A nanobody against an AlpA family phage regulatory protein

The starting design is a nanobody that lays its CDR3 along the N-terminal strand of its target, an AlpA family phage regulatory protein from Chromobacterium violaceum. All structures and binding effects here are inferred by computation, not observed in experiments.

Target: MPPHVITLPETGYIRQPLLVGEAKSGKPGILPFSVSTLWRRVRAGTFPAPIKLSDRVTAWKAEDIREWLDSQNRAA

Starting nanobody: QVQLQESGGGLVQAGGSLRLSCAASERNPNLFMMGWFRQGPGKEREFAAAINWKGGGTYYADSVKGRFTISRDNDKNTVYLQMNSLKPDDTAVYYCAAVLLLLDKVKNTPILIYYWGQGTQVTVSS

Numbering is sequential along each chain, not by an antibody scheme. Binder Pro110, Leu112 and Tyr114 pair backbone to backbone with target Leu8, Ile6 and His4. The binder's Met33, Phe37, Phe47 and Ala50 surround target Pro32, while its Phe32 and Leu101 rest on the target helix bearing Leu69 and Asn73. Each mutant carries binder substitutions made on the template, meaning the best design so far.

1. The way I see it, phenylalanine 32 to tyrosine with tyrosine 115 to lysine is a large predicted loss for binding. Phe32 lies against target Leu69, Gln72 and Asn73, whereas Tyr32 keeps only Asn73. Lys115 gives up the old ring's contact with target Pro3. The whole pose changes, and neither substitution can be blamed alone.

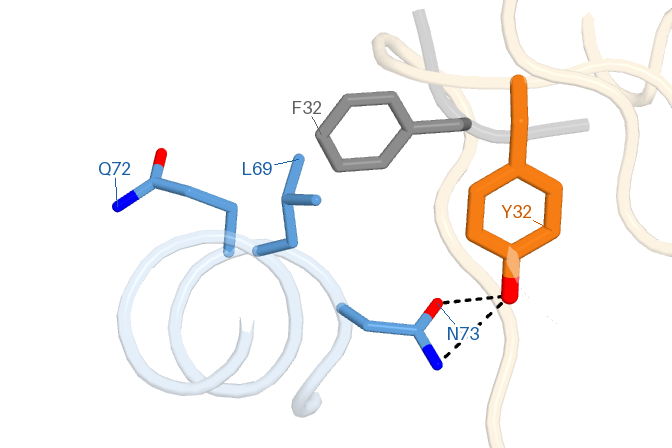
Phenylalanine 32 to tyrosine, with the old side chain gray, the new one orange, and target Leu69, Gln72 and Asn73 blue. Throughout, dashed lines are the polar contacts of just the one model drawn; a bond that most other predictions lack is treated as absent in the text.

2. Judged against the template, the mutant with glycine 55 to asparagine and threonine 109 to lysine has a firmer predicted hold. Position 55 trades a backbone hydrogen bond with target Arg74 for a hydrogen bond to target Gln72 and packing against Ala76. Lys109 only grazes target Glu10, where threonine packs, and binder Leu103 gains target Asp70 and Asn73. The new amide plausibly helps, though it is not tested alone. Both substitutions enter the template.

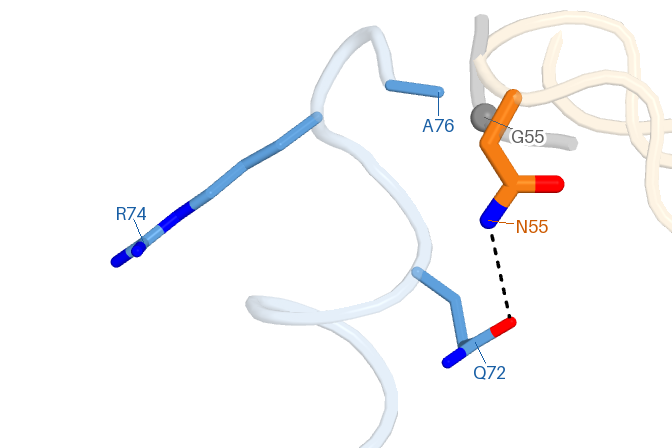
Glycine 55 to asparagine, with target Gln72, Arg74 and Ala76.

3. After tyrosine 59 to leucine and leucine 112 to tryptophan, the binder is expected to hold far more loosely than the template. Tyr59 normally meets target Phe33 and Arg41, and Leu112 meets target Ile30. The mutant cannot be placed reliably, so lost aromatic packing and crowding by the indole are only possibilities.

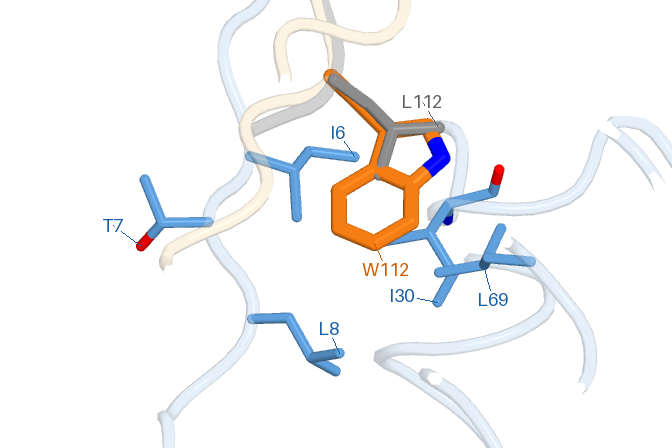
Leucine 112 to tryptophan, with target Ile6, Leu8, Ile30 and Leu69.

4. Next comes phenylalanine 32 to tyrosine with tyrosine 114 to leucine: a large computed regression from the template. Tyr32 loses target Asn73. Leu114 keeps the strand pairing but loses target Ile6 and, having no hydroxyl, the hydrogen bond to the target's Gly29 backbone. Two separate patches seem to suffer at once.

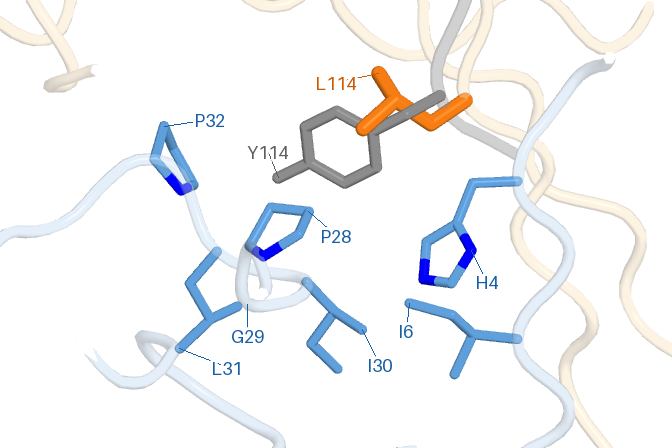
Tyrosine 114 to leucine, with target His4, Ile6, Pro28 and Gly29.

5. Leucine 103 to valine with isoleucine 111 to threonine is predicted to leave complex formation about unaffected. The shorter Val103 largely withdraws from target Asp70 and Asn73, while Thr111 turns a glancing contact into a hydrogen bond with target Thr7. The effects may cancel or both be small. Neither substitution is kept.

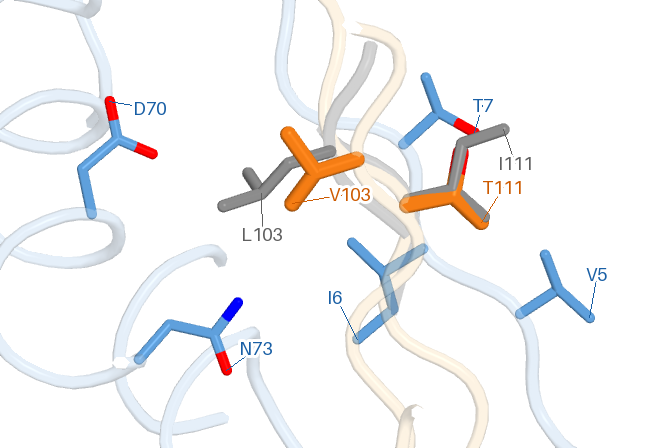
Leucine 103 to valine and isoleucine 111 to threonine, with target Thr7, Asp70 and Asn73.

6. As I read it, asparagine 108 to isoleucine with leucine 112 to aspartate is a heavy loss for predicted binding. No dependable pose emerges. In the template, Asn108 meets target Glu10 and Arg66, and Leu112 meets target Ile30. I suspect a double mismatch, with a hydrocarbon among charges and a carboxylate against a nonpolar patch.

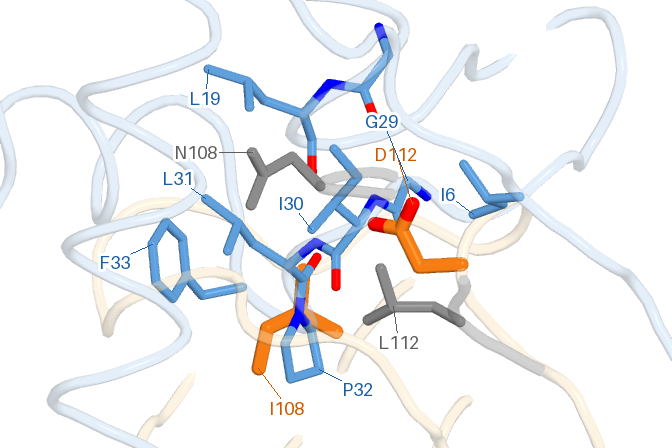
Leucine 112 to aspartate and asparagine 108 to isoleucine, laid onto the template's pose, with target Ile6, Ile30 and their neighbours.

7. Compared with the template, the mutant with lysine 54 to isoleucine and tyrosine 114 to leucine has a looser modelled grip. Ile54 retains the lysine's contacts with target Asn73 and Arg74, while Leu114 again loses target Ile6 and Gly29. That points toward the missing tyrosine, without isolating it.

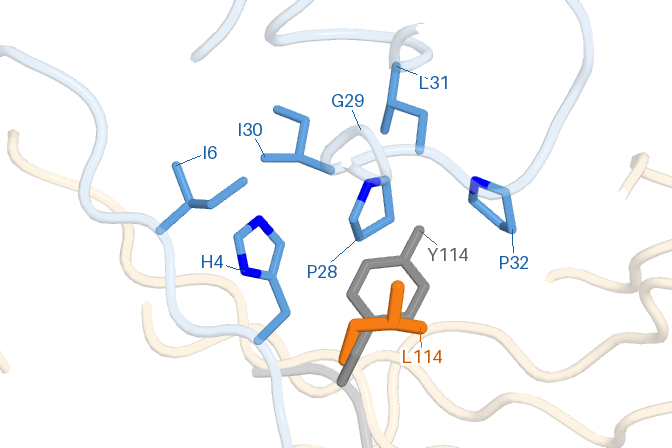
Tyrosine 114 to leucine, beside target His4, Ile6 and Pro28 through Pro32.

8. With leucine 112 to phenylalanine, the binder is predicted to hold more loosely than the template. The ring keeps the backbone bond to target Ile6 and the contact with Ile30, and even reaches target Leu69. However, binder Phe32 loses target Asn73, and binder Leu103 loses target Asp70. Extra bulk here may unsettle the packing against the helix.

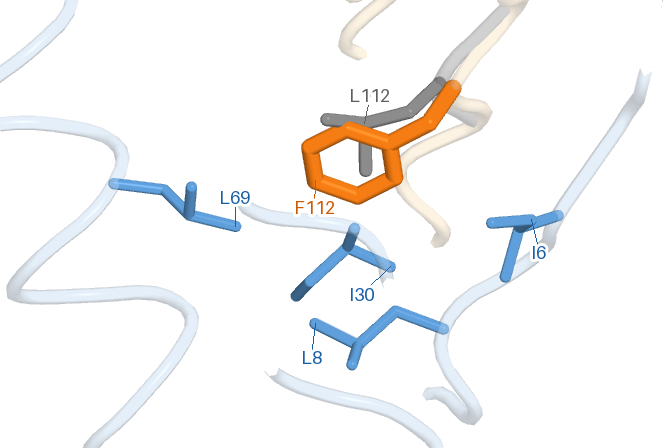
Leucine 112 to phenylalanine, with target Ile6, Leu8, Ile30 and Leu69.

9. Now lysine 105 to histidine with asparagine 108 to glutamine: essentially no computed change from the template. Lys105 has no steady partner, and His105 only brushes target Asp70. Gln108 keeps target Glu10 but lets go of Arg66, which suggests that this contact is dispensable. The template stays.

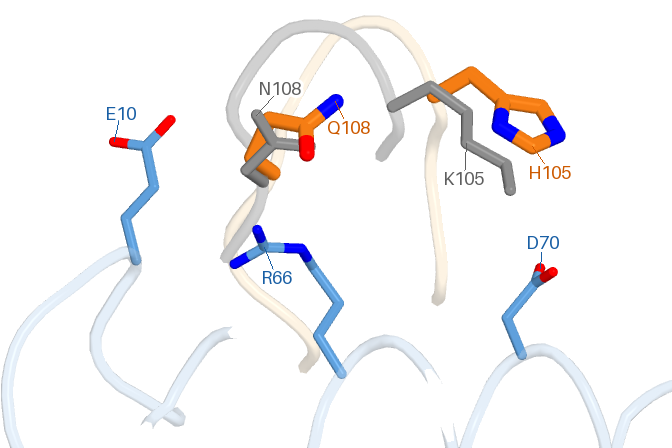
Lysine 105 to histidine and asparagine 108 to glutamine, with target Glu10, Arg66 and Asp70.

10. Leucine 112 to glutamine is expected to disfavor complex formation. Glutamine preserves the strand pairing and the packing against target Ile30, and adds a hydrogen bond to that residue's backbone. Presumably this does not repay the cost of stripping water from an amide in nonpolar surroundings. Binder Leu103 also loses its helix contacts.

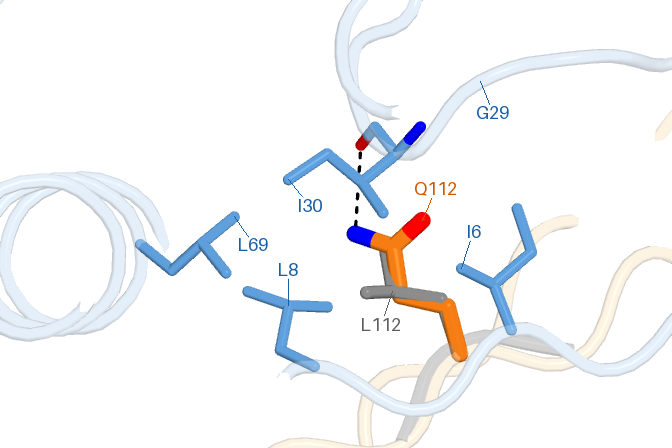
Leucine 112 to glutamine, with target Ile6, Leu8, Gly29 and Ile30.

11. To my eye, leucine 101 to phenylalanine with tyrosine 114 to isoleucine is a predicted loss for binding. Phe101 covers target Leu69 and Asn73, as leucine does. Ile114 gains packing against target His4 but forfeits Ile6 and the Gly29 hydrogen bond. This echoes Leu114, though again a second substitution clouds the cause.

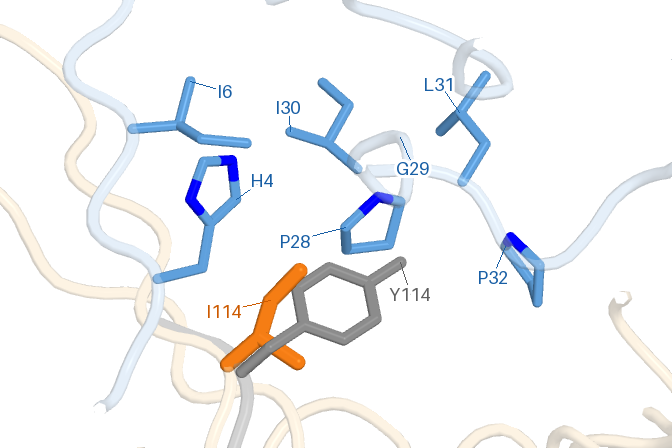
Tyrosine 114 to isoleucine, with target His4, Ile6, Pro28 and Gly29.

12. Set against the template, the phenylalanine 32 to glutamine mutant has a far looser computed hold. It has no trustworthy pose from which to read new contacts. Since this substitution stands alone, I infer that the ring's nonpolar face against target Leu69, Gln72 and Asn73 is an anchor that a flexible amide cannot replace.

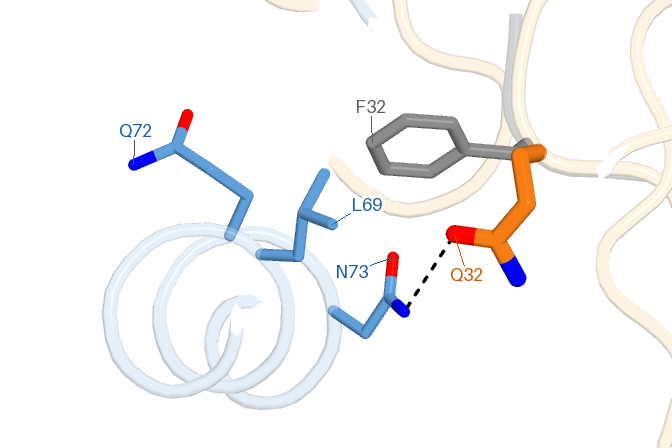
Phenylalanine 32 to glutamine, with target Leu69, Gln72 and Asn73.

13. After proline 110 to tyrosine, the binder is predicted to hold more tightly than the template. Tyr110 keeps the backbone bond to target Leu8 and the packing against Leu8, Arg66 and Leu69. It also reaches target Asp70, packing against it and forming a hydrogen bond. That reach apparently outweighs binder Leu103's lost helix contacts, and Tyr110 joins the template.

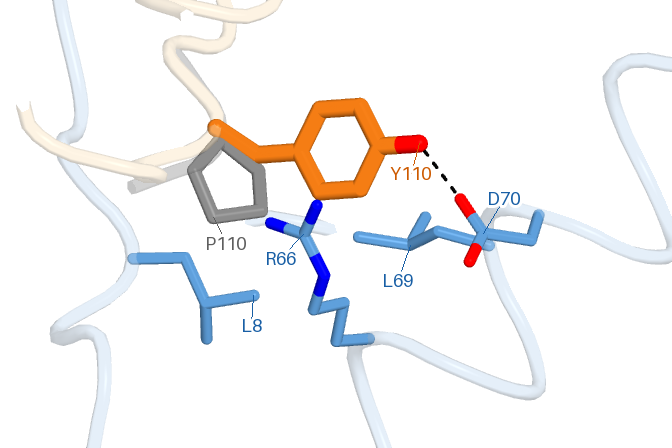
Proline 110 to tyrosine, with target Leu8, Arg66, Leu69 and Asp70.

14. Next is alanine 50 to tyrosine with leucine 101 to serine: a steep predicted regression. Tyr50 keeps target Pro32 and adds Phe33, while Ser101 exchanges packing against target Leu69 and Asn73 for a hydrogen bond to Asn73. Lost nonpolar cover on the helix, crowding at position 50, or both could be responsible.

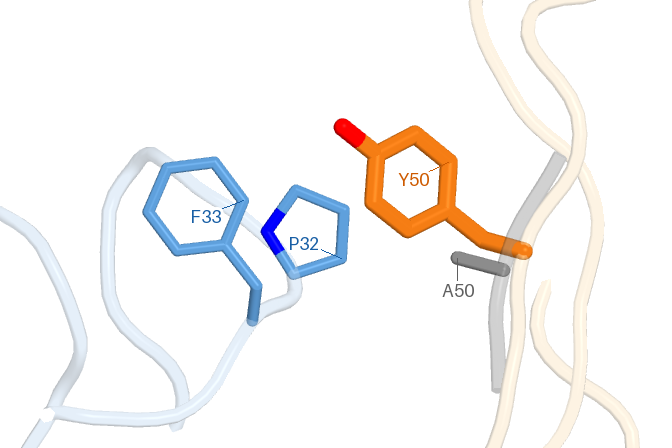
Alanine 50 to tyrosine, with target Pro32 and Phe33.

15. Tyrosine 110 to arginine with isoleucine 111 to lysine likely leaves modelled complex formation much as it is. Arg110 makes a salt bridge with target Asp70, but loses Leu69 and sits near the positive target Arg66, perhaps an even trade. Lys111, like isoleucine, only skims the target strand. Neither is carried forward.

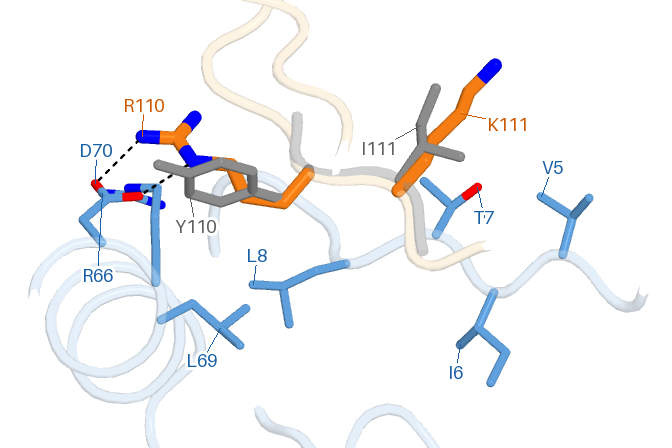
Tyrosine 110 to arginine and isoleucine 111 to lysine, with target Thr7, Arg66, Leu69 and Asp70.

16. The way I see it, isoleucine 111 to threonine with leucine 112 to valine is a predicted gain for binding. Their own contacts do not explain it: position 111 still skims the strand, and 112 still pairs with target Ile6 and meets Ile30. Nearby, binder Tyr114 trades packing against target Ile6 for His4 and gains a hydrogen bond to the target's Leu31 backbone. Compact, beta-branched residues may let the strand settle better. Both are kept.

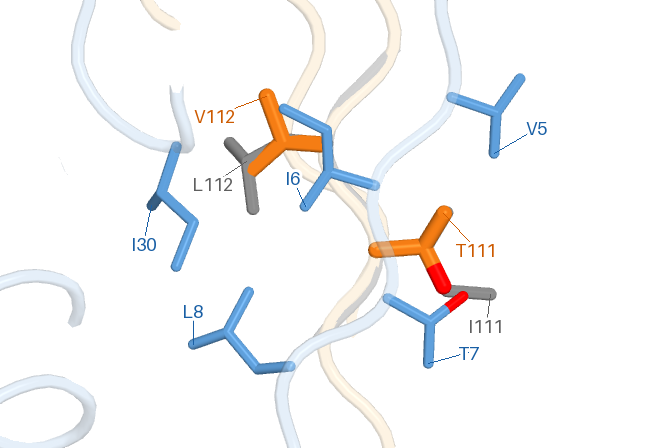
Isoleucine 111 to threonine and leucine 112 to valine, with target Val5 through Leu8 and Ile30.

The best design is mutant 16, which carries Asn55, Lys109, Tyr110, Thr111 and Val112. It is predicted to bind far better than the start, with a confidently modelled interface.

Final nanobody: QVQLQESGGGLVQAGGSLRLSCAASERNPNLFMMGWFRQGPGKEREFAAAINWKNGGTYYADSVKGRFTISRDNDKNTVYLQMNSLKPDDTAVYYCAAVLLLLDKVKNKYTVIYYWGQGTQVTVSS

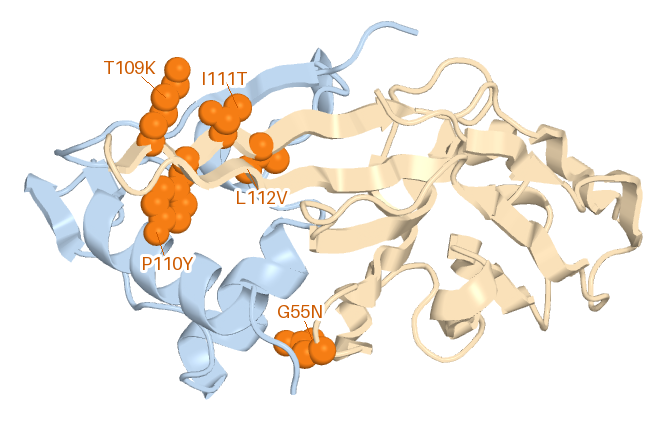
The final complex, with the target pale blue, the binder pale orange and the side chains that differ from the start as orange spheres.

The predictions favor a binder whose positions 110, 112 and 114 pair with the target's N-terminal strand. At 110 they prefer a side chain that reaches target Asp70: tyrosine improves on proline, and arginine appears comparable. At 112 they favor a modest aliphatic residue against target Ile30, either leucine or, alongside Thr111, valine. At 114 they favor tyrosine, which hydrogen-bonds to the target's loop backbone, although its replacements are tested only in pairs.

Beyond the strand, the favored designs keep binder Phe32 and Leu101 on the target helix, Asn55 bonded to target Gln72, and a small Ala50 within the nonpolar cradle for target Pro32. Binder positions 103, 105 and 111 look more tolerant. The predictions argue against aromatic bulk or polarity at 112, added polarity at 32, and aliphatic residues at 114, even when the new side chain picks up a contact of its own.